Side-chain changes in a nanobody modelled against 6-carboxy-5,6,7,8-tetrahydropterin synthase

The target is 6-carboxy-5,6,7,8-tetrahydropterin synthase from an Acidobacteriota bacterium.

Target sequence: MRFTICSSFLATHRIRIDVDGTLEPMHAHNWRIGAFLTVPENNMGAVSEAEAFLSEWVSRYDGNCLNDVAPFDAINPTAEEVARALADEITDSVPKATVECIEVGEAAGFSAIYWPEAK

Starting nanobody, numbered sequentially like the target: EVKLVESGGGLVQPGGSLRLSCAASGSLSSLLLVGWYRQTPGKQRDLVADIALGGKTNYGDSVKGRFTISRDNTKNTVYLQMNSLKPEDTAVYYCYGISADDTHYWGQGTQVTVSS

In silico complex, binder last:
Amino acid sequence: MRFTICSSFLATHRIRIDVDGTLEPMHAHNWRIGAFLTVPENNMGAVSEAEAFLSEWVSRYDGNCLNDVAPFDAINPTAEEVARALADEITDSVPKATVECIEVGEAAGFSAIYWPEAK
Amino acid sequence: EVKLVESGGGLVQPGGSLRLSCAASGSLSSLLLVGWYRQTPGKQRDLVADIALGGKTNYGDSVKGRFTISRDNTKNTVYLQMNSLKPEDTAVYYCYGISADDTHYWGQGTQVTVSS
Repeated sequence: MRFTICSSFLATHRIRIDVDGTLEPMHAHNWRIGAFLTVPENNMGAVSEAEAFLSEWVSRYDGNCLNDVAPFDAINPTAEEVARALADEITDSVPKATVECIEVGEAAGFSAIYWPEAK
Repeated sequence: EVKLVESGGGLVQPGGSLRLSCAASGSLSSLLLVGWYRQTPGKQRDLVADIALGGKTNYGDSVKGRFTISRDNTKNTVYLQMNSLKPEDTAVYYCYGISADDTHYWGQGTQVTVSS
């Protein structure tokens, strides 16, 4: 069974520009999260676990600066890295759910989509 | 729209303490980040401390352990408690905020002078 769970949070970030290592100014965004998941048929418990996990995960960053909250205190908090981090944590914490992809939007008309490698 | 007004600056002896206040004319809870920068003549503004709406704090290296930032959203006020003040802390201190729509706000500044 395929399903999508969505959430959002308000956070600031500043990122390093890869080409020359300079820091962008601090910016605030409404971060939009879409997690596209697959669970075994008739396993509504796994759906509830994934929803609860995403709610808790979002609560870590909501109202904060991403650069001050793990793992983005060490990892450049780009939309792609945010998507990768969520995919990895769902995989570890909700083993009955399979991550198809994570979409992260930080600005109108732009989003990053992270597709975990098949294993 | 938010307006930021600093108070509590003044003259203090080395080793003394001051508490700066920043009053927000709008809702302080509309600011994702608020804090303090300081500027000495001929230098750029440096981060002193900031505090996120979610409660996370950040401090400049030269003030860690001596200064404490807090926010009271019900009073629409941000505080900077400055302890163990040094002559090097002499500067104009600016309140600063960022709203959820990425609007940046600056206060007018308050002078802090640490001198015998």

All structures and outcomes here are computed, so statements about binding describe the predicted quality of an interface that no experiment has tested.

The first variant makes the change G54K in the binder's CDR2, where the glycine forms a main-chain hydrogen bond with G63 in a target loop. The modelled interface improves over the starting design. The lysine lies against target D62 and G63 and hydrogen-bonds to the backbone of D62, so its long, positively charged side chain probably suits this acidic spot. This variant becomes the incumbent, the best design so far, on which the next change is made and against which it is judged.

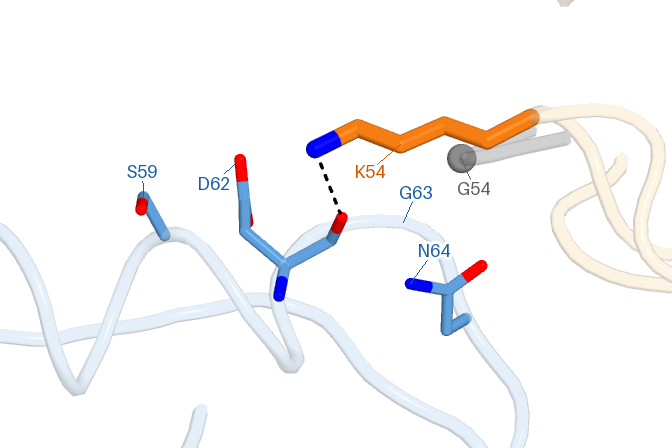
G54K beside target D62, G63 and N64, with the old side chain in gray, the new one in orange and target residues in blue. These views use one predicted model apiece and draw its polar contacts as dashes; the description keeps to bonds found in a majority of the models.

In CDR3, A100V enlarges an alanine that rests against L10 on a target strand. The change is predicted to be tolerated, with no clear gain or loss. Valine only grazes target L10 and A28, which suggests that its extra methyl groups find little surface to bury. The incumbent keeps A100.

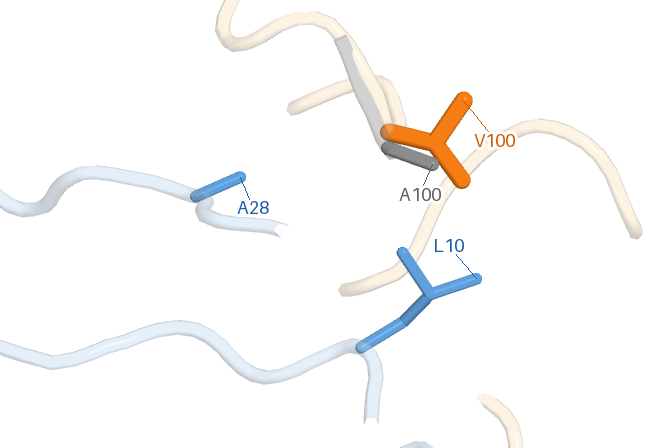
A100V with target L10 and A28.

A52L replaces a CDR2 alanine that touches target N64. The predicted effect is negative. Leucine reaches both N64 and C65, while elsewhere binder K56 gains a salt bridge to target D68, binder D50 is no longer close to that like charge, and binder N58 loses contact with it. Some of these shifts look helpful, so the contacts alone do not explain the result. The larger side chain may disturb how CDR2 sits on the target, and A52 stays.

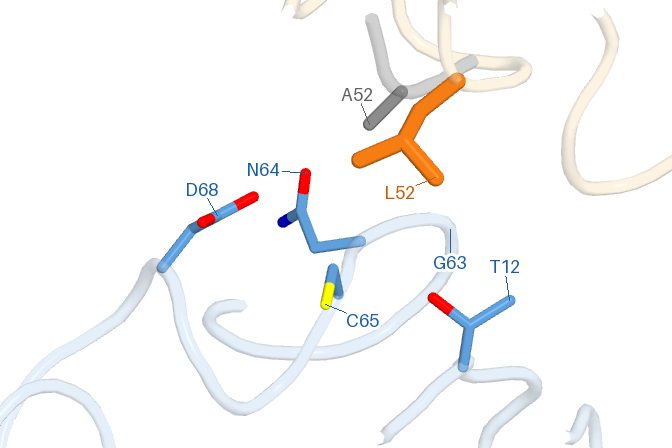
A52L with target G63, N64, C65 and D68.

L32 in CDR1 lies across the target strand residues L10, A11 and T12, and L32F makes it aromatic. This variant underperforms badly in silico, and the model cannot place it on the target with confidence. With no dependable contacts to inspect, one can only infer that a broad, rigid ring fits this surface less well than leucine. L32 is retained.

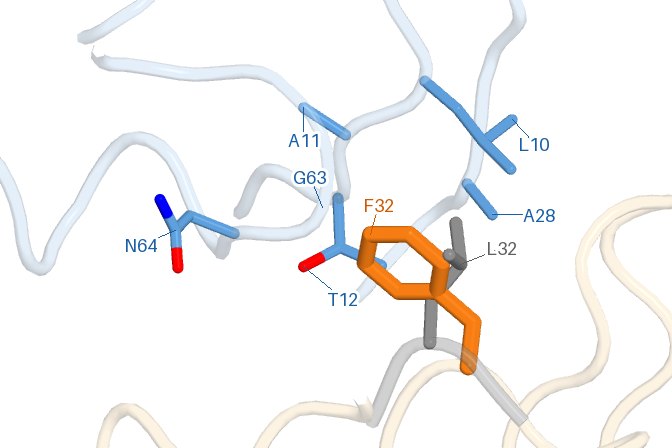
L32F with target L10, A11 and T12.

K54L exchanges the lysine that touches target D62 and G63, and bonds to the D62 backbone, for a hydrophobic residue. The change is predicted to be severely damaging, leaving no reliable binding mode. Leucine has neither a charge nor a side-chain hydrogen bond donor. Since glycine was workable here, the trouble probably also includes putting a branched, nonpolar group against a polar loop. The lysine remains.

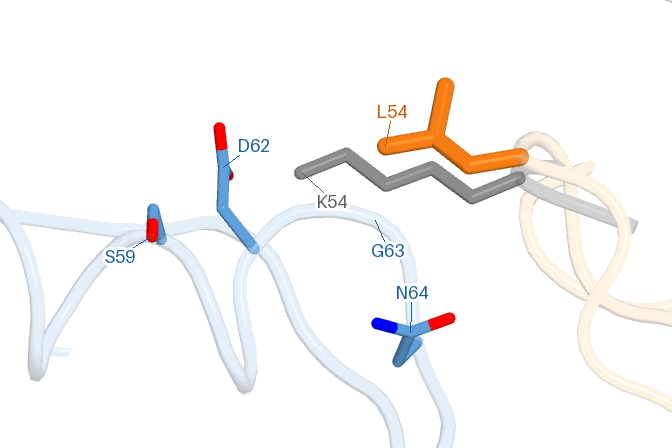
K54L with target D62, G63 and N64.

The next variant, I98F, alters a CDR3 isoleucine in contact with M26 in a target loop. The modelled interface deteriorates sharply, and the position of the nanobody becomes uncertain. Phenylalanine can be a good partner for methionine, but here the ring may need more room than is available. The incumbent keeps I98.

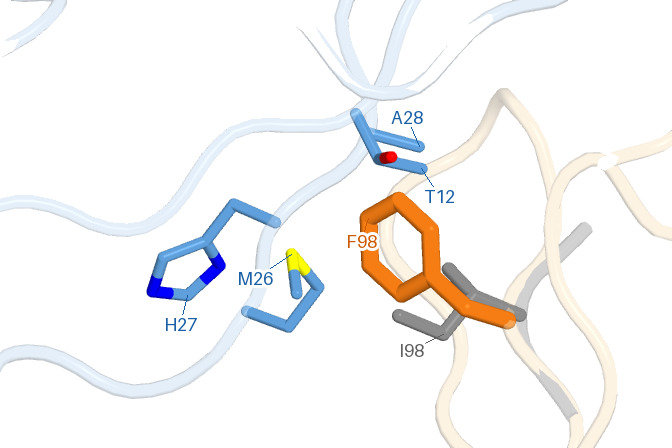
I98F laid onto the earlier design's pose, with target T12, M26, H27 and A28.

D102 in CDR3 nestles against target H27 and A28, hydrogen-bonding to the histidine and to the backbone of A28. D102L substitutes a nonpolar side chain of similar size. It is predicted to weaken binding greatly, and no trustworthy complex emerges. Leucine cannot accept hydrogen bonds, so it would probably cover polar groups on this strand without satisfying them. The aspartate is kept.

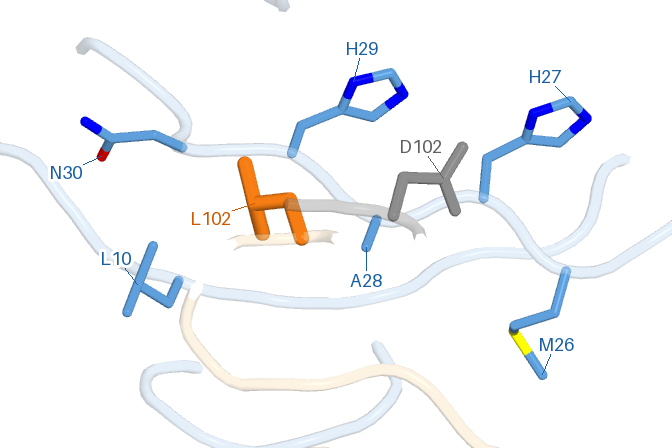
D102L with target M26, H27, A28 and H29.

K56I changes a CDR2 lysine that, in the incumbent, touches target D68 and V69 and hydrogen-bonds to the backbone of D68. The variant outperforms the incumbent in silico. Isoleucine keeps the contact with D68, a helix residue, but gives up the hydrogen bond and V69, so the contacts offer no obvious explanation. A less flexible, beta-branched residue may help steady this part of CDR2. I56 joins K54 in the new incumbent.

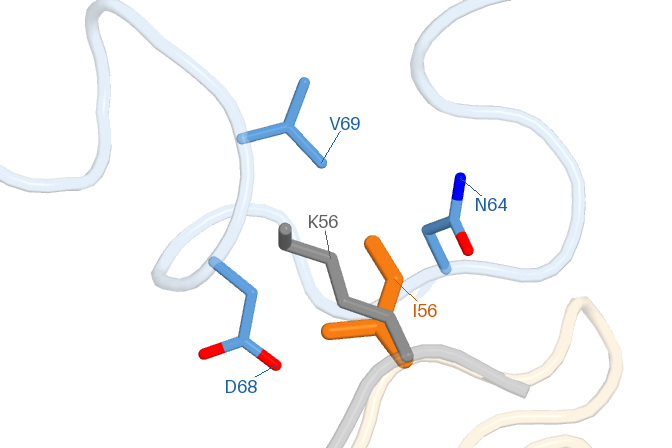
K56I with target N64, D68 and V69.

K54E reverses the charge of a residue that now touches target D62, G63 and N64 and hydrogen-bonds to the backbones of D62 and G63. The predicted effect is strongly negative, and the model settles on no credible arrangement of the chains. Glutamate would bring a negative charge close to D62, and its side chain cannot donate a hydrogen bond to a backbone carbonyl. Both are plausible costs, and K54 stays.

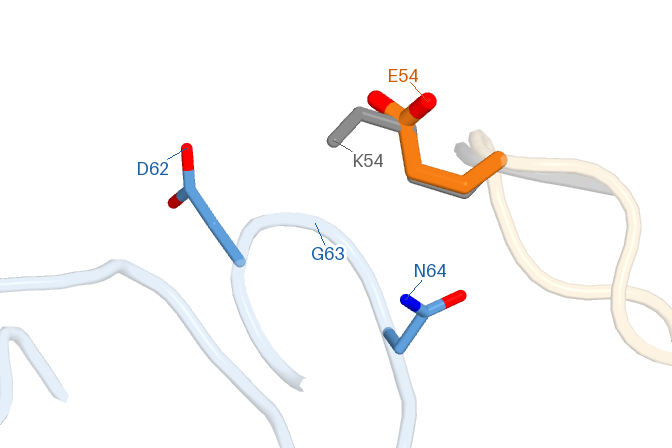
K54E with target D62, G63 and N64.

D102R puts a long, basic side chain in place of the aspartate bonded to target H27 and the A28 backbone. The modelled interface deteriorates so far that no binding mode can be trusted. Arginine donates hydrogen bonds where aspartate accepts them, and it needs much more space, so it is probably mismatched in both chemistry and reach. The change is discarded.

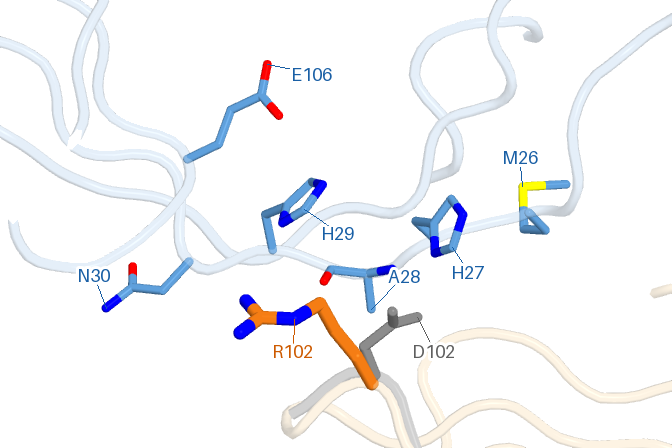
D102R laid onto the earlier design's pose, with target M26, H27, A28 and H29.

With K54Y, an aromatic ring bearing a hydroxyl replaces the lysine that lies along target D62, G63 and N64. The change is predicted to be highly damaging. Tyrosine still touches D62 and G63, but the backbone hydrogen bonds and the N64 contact disappear, and binder I56 loses touch with target D68. Taken with leucine and glutamate, this suggests that filling the space is not enough, and that a side chain here does best when slender and positively charged. The incumbent is unchanged.

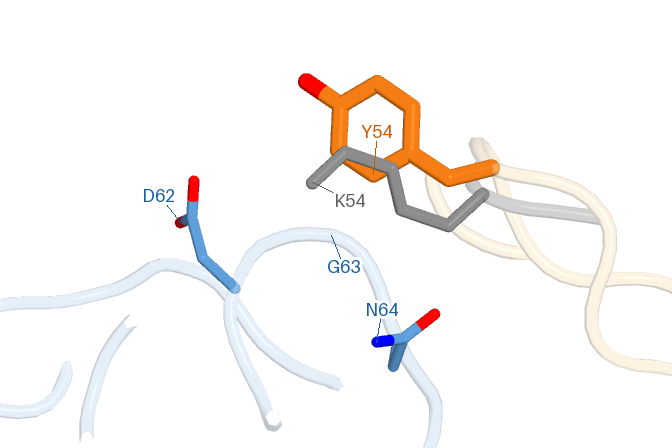
K54Y with target D62, G63 and N64.

D102N keeps the shape of the aspartate that bonds to target H27 and the A28 backbone, but removes its charge. This variant underperforms in silico, though less severely than those with leucine or arginine. Asparagine still touches both target residues and keeps the bond to the A28 backbone, while the bond to H27 is lost. The comparison suggests that the right shape preserves the fit and that the carboxylate adds a useful interaction with the histidine. D102 is retained.

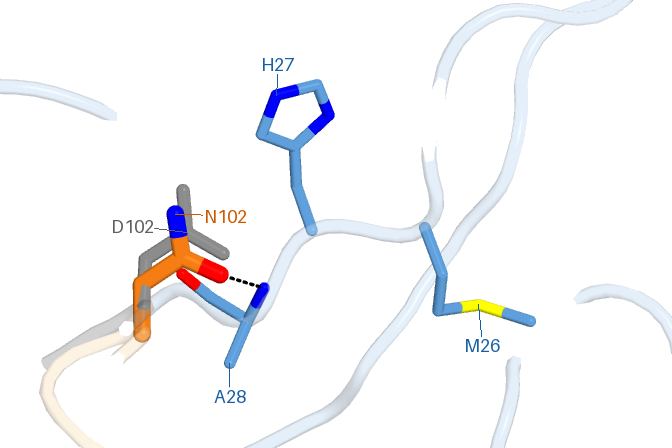
D102N with target M26, H27 and A28.

D102E keeps the charge of the same aspartate, the partner of target H27 and A28, and lengthens it by a methylene group. The change is predicted to weaken binding drastically, and the nanobody has no well-defined placement. Charge alone is evidently insufficient in the model. The acceptor group probably has to sit at the distance from the main chain that aspartate and asparagine share. The incumbent again keeps D102.

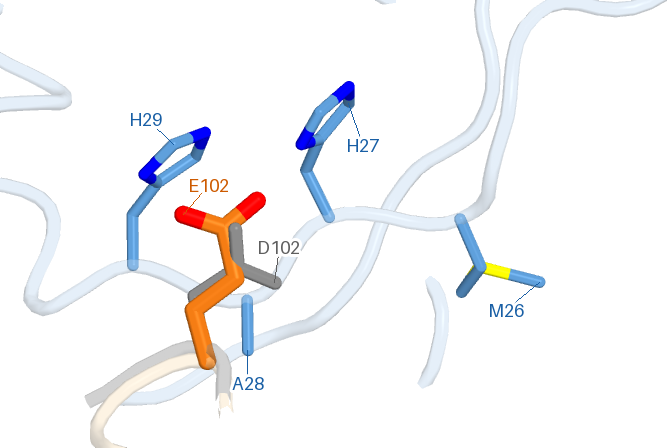
D102E with target M26, H27, A28 and H29.

A52I introduces a beta-branched side chain where the binder's alanine meets target N64. The predicted effect is markedly negative, with no convincing model of the complex. Leucine also did poorly here, which points to limited room for hydrophobic bulk. Isoleucine may be harder still to accommodate because it branches next to the main chain. The change is not carried forward.

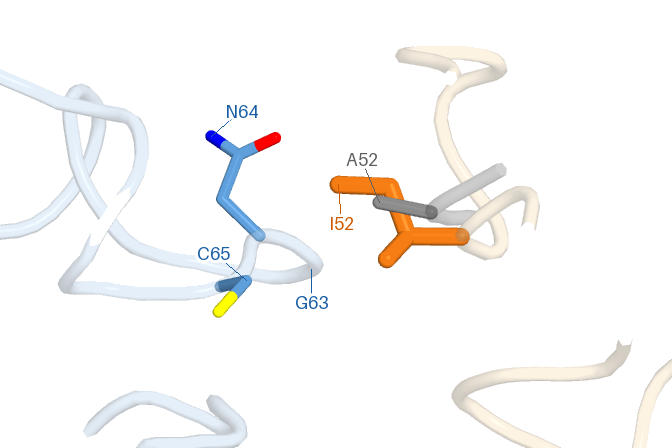
A52I with target G63, N64 and C65.

In CDR1, L33I swaps the leucine that touches target M26 for its isomer. The change is predicted to be tolerated, performing about as well as the incumbent. Isoleucine maintains the M26 contact and also reaches target T12, without evident benefit. Either aliphatic shape seems able to serve here, and L33 stays.

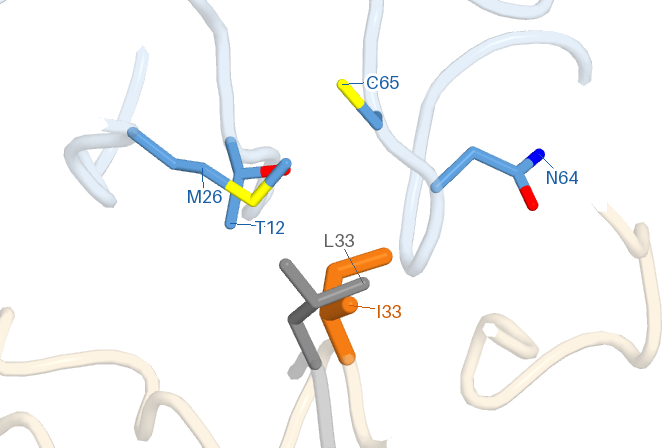
L33I with target T12 and M26.

L32R places a charged residue where the binder's leucine covers target L10, A11 and T12. The variant falls far short of the incumbent in silico, and its docking is unresolved. Arginine would probably pay a price for shedding water against this largely nonpolar patch. Like phenylalanine, it is also larger than leucine, so a poor steric fit could account for both results. L32 remains.

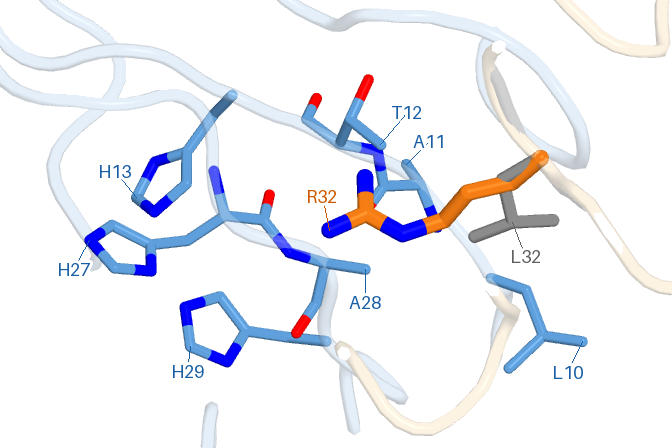
L32R laid onto the earlier design's pose, with target L10, A11, T12 and H13.

A52S adds a hydroxyl to the alanine that sits against target N64. The change is predicted to be advantageous. Serine preserves that contact and forms a hydrogen bond to N64, although binder I56 no longer touches target D68. The likely reason is that serine gives the asparagine a polar partner while staying small enough for a site that disfavored leucine and isoleucine. The variant becomes the incumbent, carrying S52, K54 and I56.

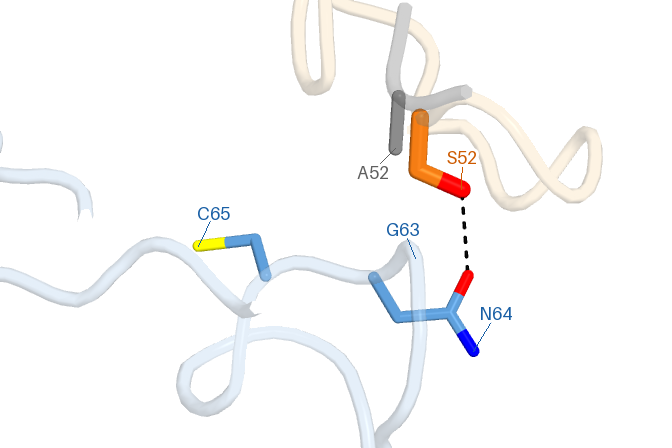
A52S with target G63, N64 and C65.

N58I changes a CDR2 asparagine in contact with target D68. The modelled interface deteriorates. Isoleucine touches the same residue, so the pattern of contacts does not account for the loss. A polar amide may simply be a better neighbor for this part of the aspartate, although isoleucine was favorable at nearby position 56. N58 is kept.

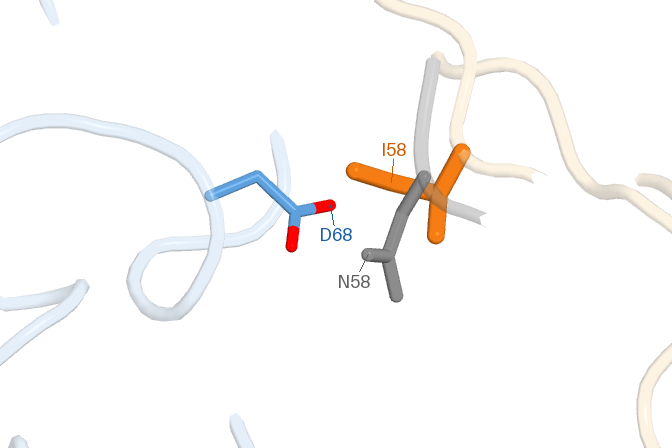
N58I with target D68.

The best design overall is A52S+G54K+K56I, with all its changes in CDR2. It outperforms the starting nanobody in silico by a wide margin, although confidence in its modelled interface is only moderate.

Final sequence: EVKLVESGGGLVQPGGSLRLSCAASGSLSSLLLVGWYRQTPGKQRDLVADISLKGITNYGDSVKGRFTISRDNTKNTVYLQMNSLKPEDTAVYYCYGISADDTHYWGQGTQVTVSS

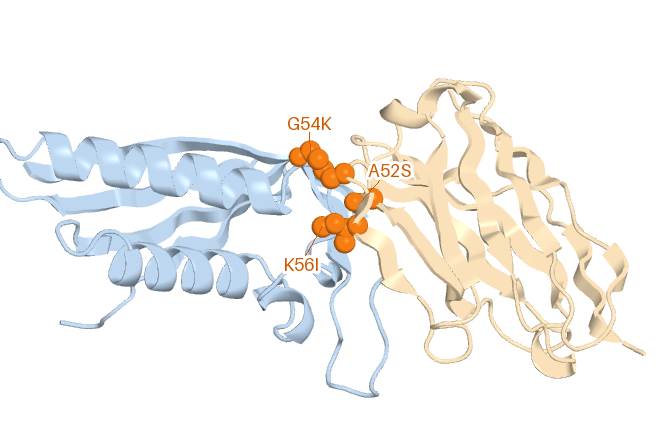
The whole final complex, with the target in pale blue, the binder in pale orange and the side chains that differ from the start as orange spheres.

Along the target's D62, G63 and N64 loop, the predictions favor a binder that offers well-placed hydrogen bonds. Binder position 52 needs a small side chain, with serine best for bonding to N64, and leucine and isoleucine are to be avoided. Position 54 does best with lysine, which bonds to the D62 backbone, whereas leucine, tyrosine and glutamate are strongly disfavored. Between them, binder L53 makes a main-chain hydrogen bond to target G63. Isoleucine, which touches target N64 in the final model, is preferred over lysine at 56, while asparagine is preferred over isoleucine at 58, beside target D68. Binder D50 still lies near the like charge of D68, and no variant tests replacing it.

Against target L10, A11, T12 and M26, the predictions favor aliphatic side chains of modest size: leucine at binder position 32, leucine or isoleucine at 33, isoleucine at 98, and alanine or valine at 100. Phenylalanine at 32 or 98 and arginine at 32 are to be avoided. At target H27 and A28, they favor a short, negatively charged hydrogen bond acceptor at binder position 102. Aspartate is the best residue tried there, asparagine is a poorer substitute, and longer or nonpolar side chains are predicted to be severely damaging.